The target is the thiamine biosynthesis protein ThiS from Pseudomonadota, and the binder is a nanobody. Residues are numbered sequentially along each chain.

Target sequence: MSDFITITLNGEHFSTAAQTTLSSLVEQLGMAQGRIAIERNREIVPRSEHAATALENGDVIEIVHAIGGG

Starting design: EVQLQASGGGLVQAGGSLRLSCAASRSLSSFLALGWYRQAPGKQRELVASILSNGDLYYPDSVKGRFAISRDNAENTVYLQMNSLKPEDTAVYYCNTLDRSLRFFWGQGTQVTVSS

Co-folded model of the target and the binder:
């Protein structure tokens, strides 16, 4: 059994701990203060749901800068 | 544009050690993540070590305890210390970065060959 999951992050294979949430991933990357938008498996995940959204092996995650956020 | 140059590969006997280096053209503190990957012939490229901007480290079980990623911000260089090498560690090793524009940049690979 593996303590890691593998996701695709912005087009590249990326491994992170099992049970990682979108909010914890953003914090680990140092982007918690950033103006970002996240899609999980081609669906936008509102910022209010990031803490409750746990990643799963094989998830496709896209993180982009949010337009218009200063 | 980020330029990455990986080096330090070579032929080593099982049980031996190698240290890979990856020099970056920009300050390492500007990256969101730094990683080492490997790809053996006929296999998918796999992550073997990463360090995130908050300092968190990740290793797969296949190398945990044997490989260590580190960085030297003064030299803009990321290292991979590989100890207790096994023939199954034979692969081309690549470094990459995730920069603040949310793009990955890859270095050229360096071959590591572990003989029994």
């Amino acid at each position: 059994m593996s303590d890691f999951i593998t996701i695709t992050l912005n087009g590249e294979h990326f491994s992170t701990a099992a049970q990682t949430t979108l909010s914890s991933l953003v914090e680990q990357l140092g982007m918690a203060q950033g103006r970002i938008a996240i899609e999980r498996n081609r669906e936008i995940v509102p910022r209010s749901e990031h803490a409750a959204t746990a990643l799963e092996n094989g998830d496709v995650i896209e993180i982009v800068h949010a337009i218009g956020g200063g | 544009e980020v330029q990455l140059q990986a080096s330090g590969g070579g032929l080593v006997q099982a049980g031996g050690s190698l240290r890979l280096s990856c020099a970056a053209s920009r300050s390492l503190s500007s990256f969101l993540a730094l990683g080492w990957y490997r790809q053996a012939p006929g296999k998918q490229r796999e992550l073997v070590a990463s360090i995130l901007s908050n300092g968190d480290l990740y290793y797969p079980d296949s190398v945990k305890g044997r490989f260590a990623i580190s960085r030297d911000n003064a030299e803009n260089t990321v290292y991979l210390q590989m100890n207790s090498l096994k023939p199954e560690d034979t692969a081309v090793y690549y470094c990459n970065t995730l920069d603040r524009s949310l793009r990955f940049f890859w270095g050229q690979g360096t071959q590591v060959t572990v003989s029994s």

The structures and the effects on binding described here all come from computation; they are plausible estimates from a structure prediction model, and nothing was measured in a laboratory.

## Trial 1: N54Y/F104K

The starting design has N54 in CDR2, where its backbone pairs with the backbone of the target's Q28 and its side chain rests on the same residue. In CDR3, the binder's F104 lies against the target's L9 and E12. What happens if N54 becomes tyrosine and F104 becomes lysine together?

The pair is predicted to weaken binding, so neither mutation is kept. The model can't place either new side chain with confidence, which leaves no reliable new contacts to read. Lysine does give up the aromatic surface that F104 offered to L9, and that may contribute, but the trial can't divide the blame between the two mutations.

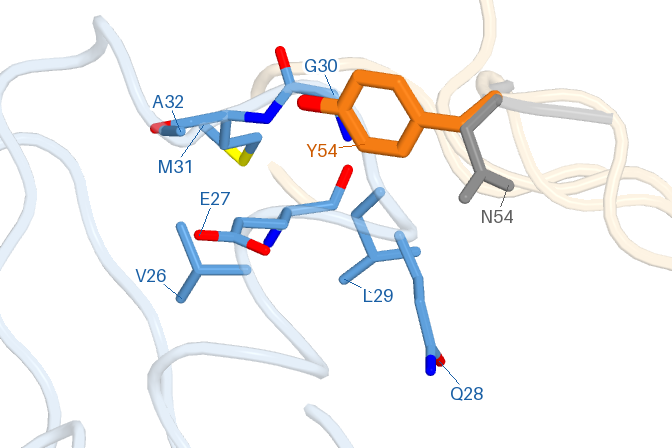
N54Y laid onto the earlier design's pose, with the old side chain in gray, the new one in orange and target residues, including Q28 and L29, in blue. Here and below, any dashes link polar atoms that lie close in one sampled model; the text goes by what most predictions agree on, which may be fewer bonds.

## Trial 2: S53K

The best design so far is still the starting one. Its S53, in CDR2, uses its side chain to hydrogen-bond to the backbone of the target's L29 and G30. Would a lysine here, longer and positively charged, do better or worse?

S53K is predicted to improve binding, and it is carried forward. K53 loses the serine's hydrogen bonds, but its backbone now pairs with that of Q28 and its side chain lies along L29. Nearby, the binder's A33 gains contact with the target's F14. A likely reason is that lysine's long hydrocarbon stretch covers more of L29 than a small serine can.

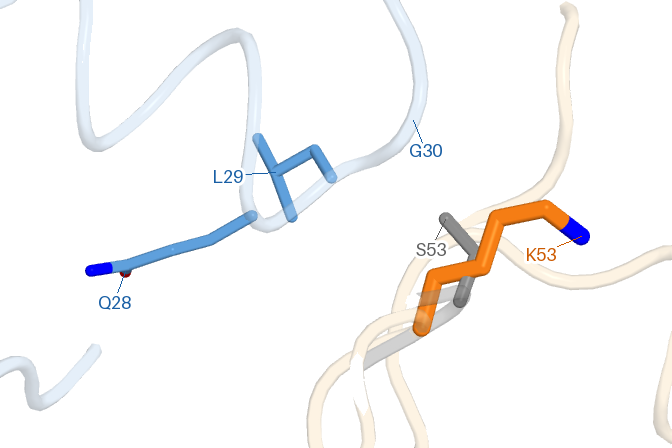
Close-up of S53K beside the target's Q28, L29 and G30.

## Trial 3: L102W

L102 sits in CDR3. Its backbone hydrogen-bonds to the target's N10, while its side chain nestles among M31, I63, V64 and H65. Is there anything to gain from a much larger aromatic residue, tryptophan?

The predicted effect is positive, and W102 joins K53 in the best design so far. The backbone hydrogen bond to N10 remains. The side chain still meets M31, I63 and H65, gives up V64, and reaches L29 and I36 as well. There are costs elsewhere: L47 leaves S15, L52 swaps Q28 for L29, and K53 loses its backbone pairing with Q28. The broad, largely nonpolar surface of tryptophan probably suits this greasy patch well enough to outweigh them.

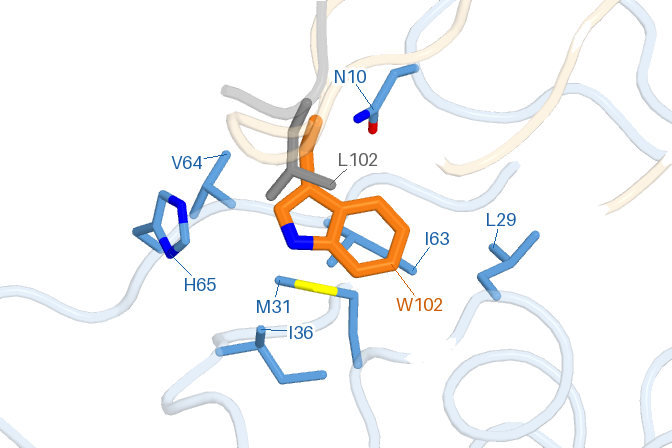
Close-up of L102W among target residues including N10, L29, M31, I36 and I63.

## Trial 4: L32I/D56R

L32, in CDR1, packs against the target's L29 and M31. D56, in CDR2, has only a marginal contact with Q28. Can the first become isoleucine, a leucine isomer, while the second switches from negative to positive charge?

The combination is expected to be a much weaker binder and is dropped. Yet I32 still meets L29 and M31, and R56 makes only slight contact with A17 and Q28. The visible loss is at a neighbor, Y58, which no longer touches or hydrogen-bonds to A17. These contacts don't fully explain so large a drop, and the trial doesn't show which mutation causes it.

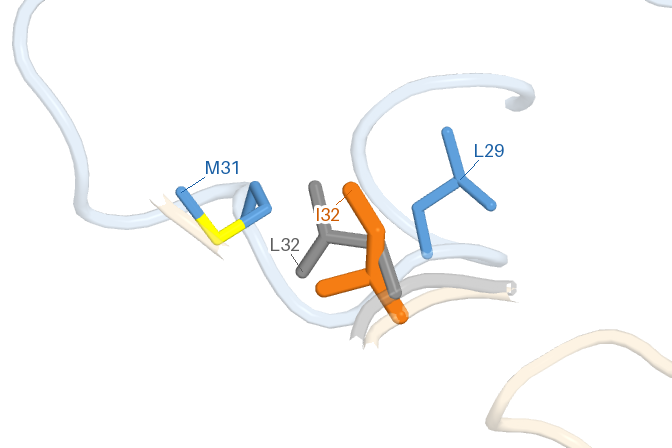
Close-up of L32I with the target's L29 and M31.

## Trial 5: L32P/W102F

Here L32 again starts out against L29 and M31, and W102 holds N10 through its backbone while covering L29, M31, I36, I63 and H65. What if L32 becomes proline and W102 becomes phenylalanine, a smaller aromatic?

Together they are predicted to be strongly damaging, so L32 and W102 stay. P32 leaves L29 and M31, with only marginal contacts to G30 and Q33. F102 fares better: it keeps the hydrogen bond to N10 and most of its neighbors, gains V64, and loses L29. L52 also loses L29, and Y58 loses its contact with F4 and its hydrogen bond to A17. The loss of leucine's nonpolar contacts at position 32 is a plausible part of the cause, though neither mutation was isolated.

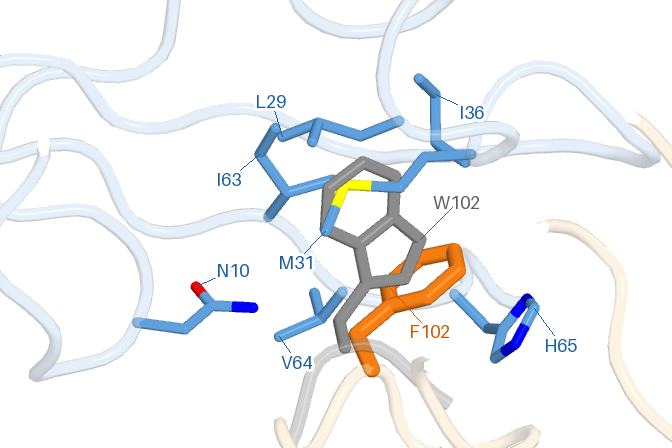
Close-up of W102F with target residues including N10, L29, M31, I36 and I63.

## Trial 6: S50L/Y58N

Both positions are in CDR2. S50 has no steady contact with the target, whereas Y58 touches F4, S15, T16 and A17 and hydrogen-bonds through its side chain to the backbone of A17. Would you trade a busy tyrosine for a small asparagine while turning an idle serine into leucine?

The pair is predicted to strengthen binding, and both mutations are carried forward. L50 now packs on F14 and S15. N58 keeps F4 and S15, and its side chain hydrogen-bonds to the backbone of S15 instead of A17. L47 regains S15, and W102 regains V64. The new nonpolar contact between L50 and F14 may well help, but the gain belongs to the pair until something separates them.

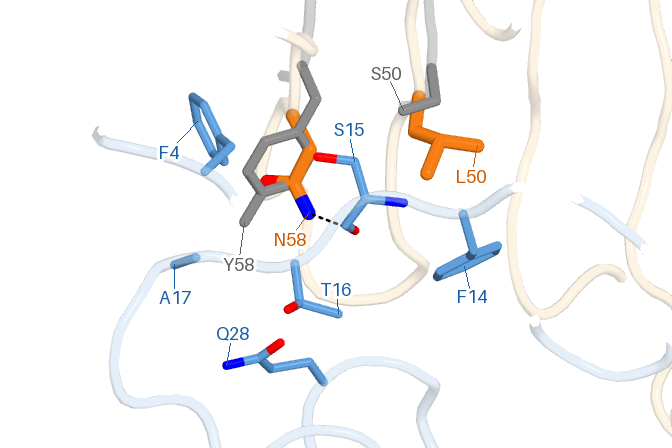
Close-up of Y58N and S50L near target residues including F4, F14, S15 and A17.

## Trial 7: F104V

In the best design so far, F104 in CDR3 contacts the target's E12 and F14. Valine is also nonpolar, but smaller and not aromatic. Is being greasy enough?

Apparently not: F104V is predicted to impair binding severely, and F104 is retained. V104 still touches E12 but no longer reaches F14. R100 gains a backbone hydrogen bond to H65, while L50 loses S15 and L52 loses L29. The likeliest reason is size, since valine is too short to replace the ring's contact with F14.

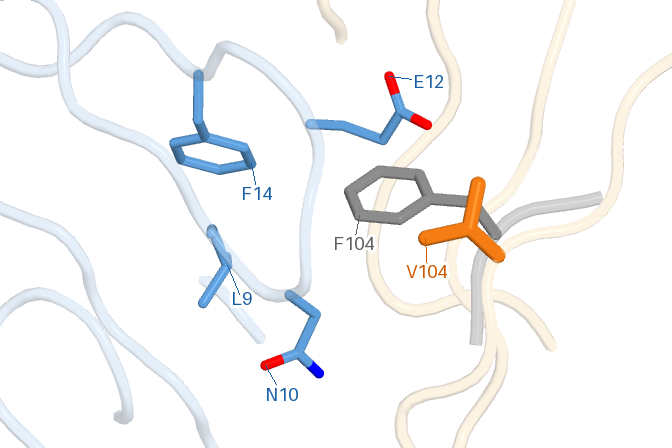
Close-up of F104V with the target's L9, N10, E12 and F14.

## Trial 8: L52F

L52, in CDR2, lies against F14, Q28 and L29 on the target. Might a larger, aromatic phenylalanine grip the same three residues more firmly?

The mutation is expected to make a far weaker binder, so L52 remains. F52 does touch the same three residues, and D56 even gains a hydrogen bond to Q28. Around them, though, A33 and L47 lose F14, Y37 loses its hydrogen bond to the backbone of H13, and the binder's D61 comes close to the target's D3, which carries the same negative charge. Perhaps the bulkier ring displaces its neighbors, costing more than it brings.

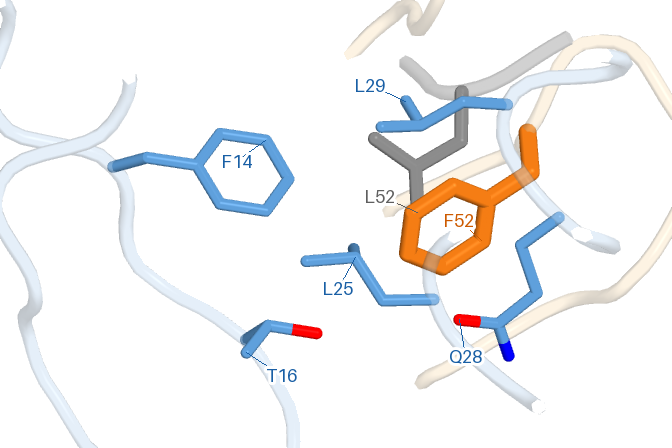
Close-up of L52F with target residues including F14, Q28 and L29.

## Trial 9: L52F/L57I

Now the same phenylalanine arrives with a second mutation. L57, also in CDR2, has only a marginal contact with the target's F4. Could isoleucine there make F52 acceptable?

This pair, too, is predicted to be strongly damaging, and neither mutation is kept. F52 holds F14, Q28 and L29, I57 has no steady contact, and the whole binder shifts in its pose. L47 reaches F4, N54 reaches E27, and D56 hydrogen-bonds to Q28, but L32 loses M31, A33 loses F14, and Y37 again loses H13. Since L52F alone already had a large negative effect, it probably accounts for much of this one; L57I at least doesn't rescue it.

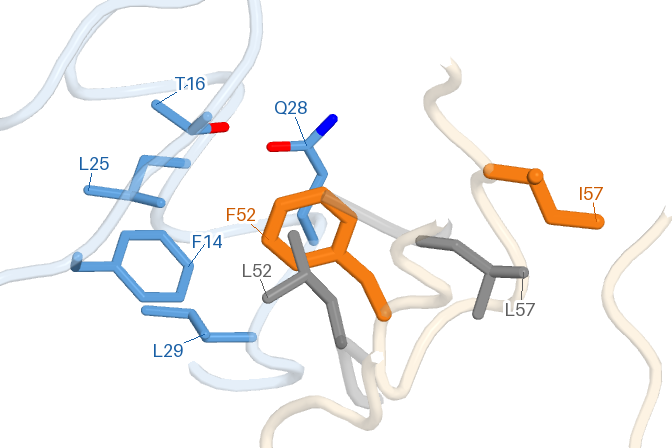
Close-up of L52F and L57I with target residues including F14, Q28 and L29.

## Trial 10: N54L

N54 still pairs with Q28 backbone to backbone and rests its side chain on that residue. What does swapping this polar side chain for a nonpolar leucine do?

Very little: the mutation is predicted to be tolerated, with binding about the same, and N54 stays in place. L54 keeps the backbone pairing and the contact with Q28, and adds contacts with E27 and G30. The hydrogen bond comes from the backbone, which probably explains why the side chain can change so freely here. The extra contacts bring no clear predicted benefit.

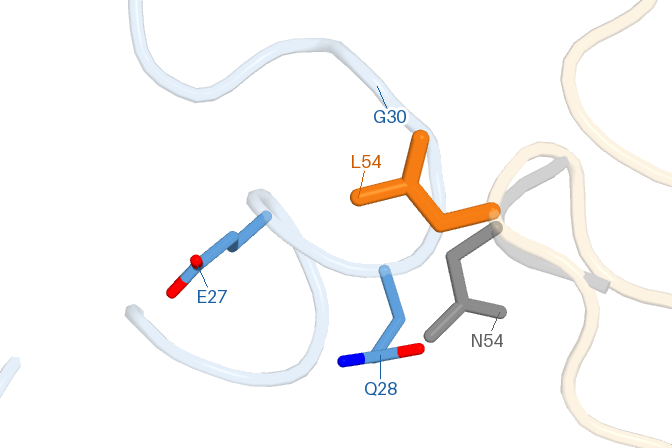
Close-up of N54L with the target's E27, Q28 and G30.

## Trial 11: Y59S

Y59 is a large CDR2 residue, yet it only grazes the target's F4. Does cutting it down to serine matter?

Binding is predicted to be essentially unchanged, and Y59 is kept. S59 makes similarly marginal contacts, with F4 and S15. A side chain that contributes so little to the interface presumably has little to lose.

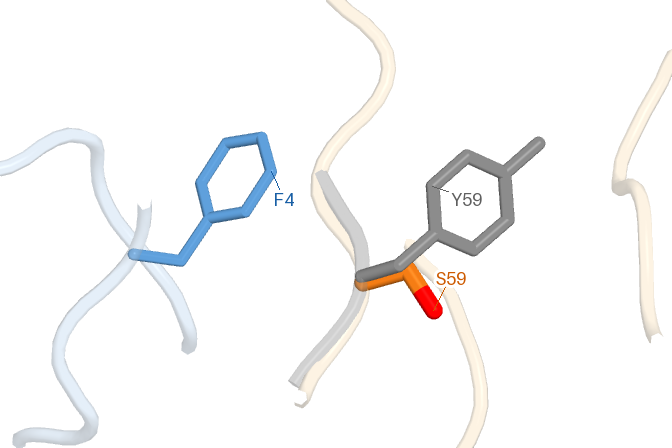
Close-up of Y59S with the target's F4.

## Trial 12: N58M

N58, one of the mutations carried forward earlier, touches F4 and S15 and hydrogen-bonds through its side chain to the backbone of S15. Could methionine, longer and nonpolar, make better use of the spot?

N58M is predicted to weaken binding, so N58 stays. M58 keeps F4 and S15 and adds T16, but the hydrogen bond is gone. Methionine's side chain can't readily replace it, and that loss probably outweighs the added contact.

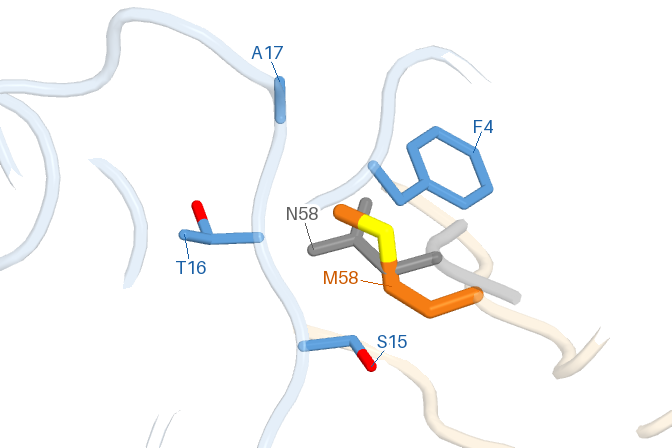
Close-up of N58M with the target's F4, S15, T16 and A17.

## Trial 13: L32Y

L32 rests on L29 and M31, as before. This time it alone changes, to tyrosine, which is larger, aromatic and carries a polar hydroxyl. Is that a fair exchange?

The predicted effect is negative and large, and L32 is retained. The model offers no confident placement for Y32, so its contacts can't explain the result. Extra bulk or polarity beside two nonpolar residues may be the problem.

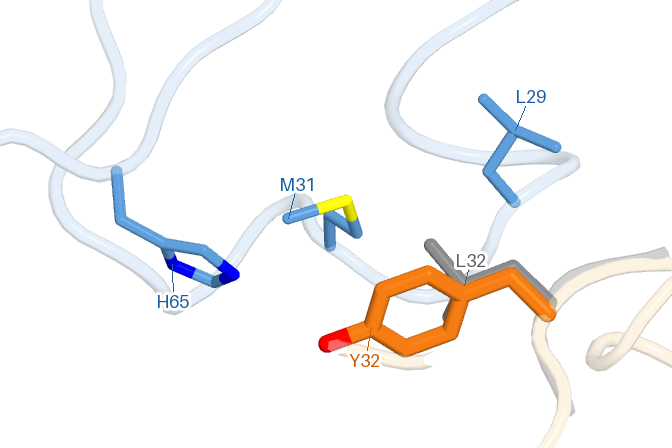
Close-up of L32Y with the target's L29, M31 and H65.

## Trial 14: L50F

L50, which arrived together with N58, packs on F14 and S15. Would an aromatic ring suit the target's own F14 better?

On the contrary, L50F is predicted to impair binding badly, and L50 stays. F50 keeps F14 but loses S15. Around it, A33 and F104 both lose F14, and L52 loses L29. The larger ring may be crowding out side chains that share this surface.

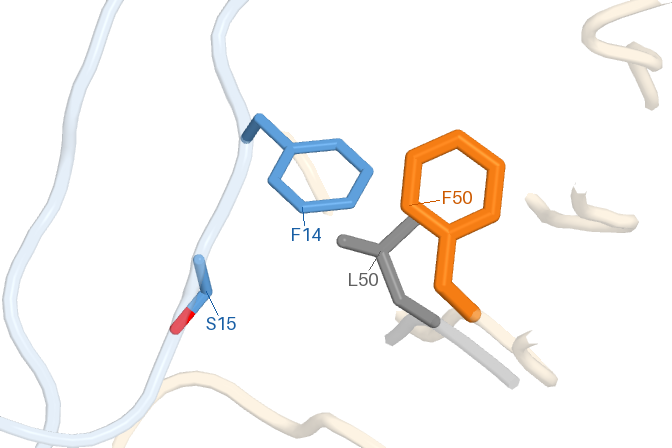
Close-up of L50F with the target's F14 and S15.

## Trial 15: L32F

Tyrosine at position 32 brought both bulk and a hydroxyl. Phenylalanine has the ring without the hydroxyl, so how does it fare in place of L32, against L29 and M31?

It is also expected to be a much weaker binder, and L32 remains. F32 holds L29 but loses M31, and L52 loses L29. Removing the hydroxyl doesn't solve the problem, which suggests that the ring itself fits poorly.

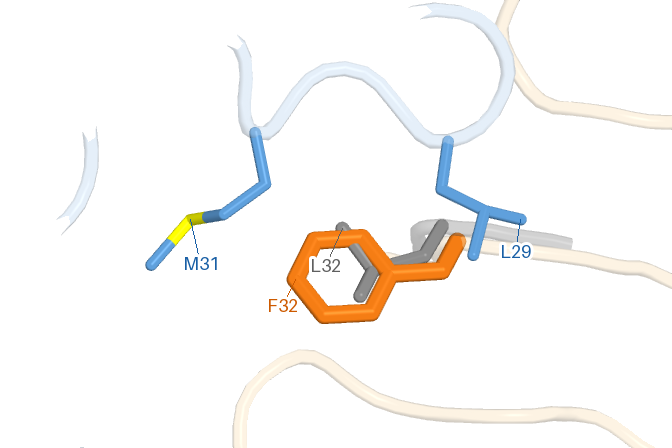
Close-up of L32F with the target's L29 and M31.

## Trial 16: L57M

L57 has only its marginal contact with F4. Does a more flexible nonpolar residue, methionine, change anything?

The mutation is predicted to be neutral, and L57 is kept. M57 has the same marginal contact with F4, in keeping with a position at the edge of the interface.

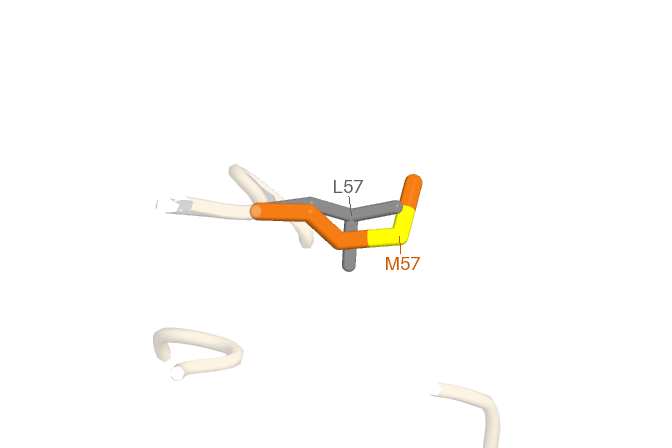
Close-up of L57M, with no target residue close enough to be drawn.

## The best design overall

The best design overall is the one reached in trial 6. It carries S50L/S53K/Y58N/L102W and is predicted to bind far more strongly than the starting design.

Final design: EVQLQASGGGLVQAGGSLRLSCAASRSLSSFLALGWYRQAPGKQRELVALILKNGDLNYPDSVKGRFAISRDNAENTVYLQMNSLKPEDTAVYYCNTLDRSWRFFWGQGTQVTVSS

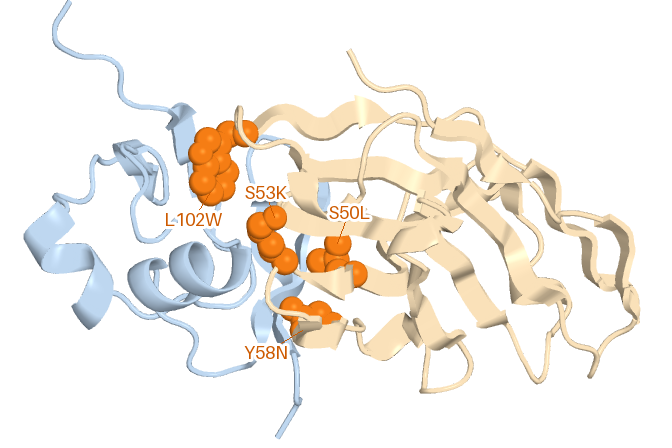
The whole final complex, with the target in pale blue, the binder in pale orange and the side chains that differ from the start as orange spheres.

## What this target wants from a binder

The predictions favor a snug, mostly nonpolar surface with a few well-placed hydrogen bonds. In CDR3, position 102 favors a broad aromatic: tryptophan improves on leucine over the patch formed by L29, M31, I36, I63 and H65. Phenylalanine there was tried only alongside L32P, so its own effect is unknown. Position 104 needs the reach of phenylalanine toward F14 and E12; valine falls short.

Leucine is favored at positions 32, 50 and 52, which face L29 and M31, F14 and S15, and F14, Q28 and L29 respectively. Phenylalanine is predicted to be strongly damaging at all three, as is tyrosine at 32, so larger rings are best avoided there. Isoleucine and proline at 32 appeared only in damaging pairs.

Position 53 favors lysine over serine. Position 58 favors asparagine, which can hydrogen-bond to the backbone of S15, over methionine; its advantage over tyrosine was seen only together with S50L. The side chain at 54 matters less, since leucine is tolerated while the backbone pairing with Q28 persists. Positions 57 and 59 sit at the margin and tolerate the single changes tried, so they offer freedom but little predicted gain.

The broader lesson is that more contact isn't always better: a larger side chain can touch the same target residues and still cost its neighbors theirs.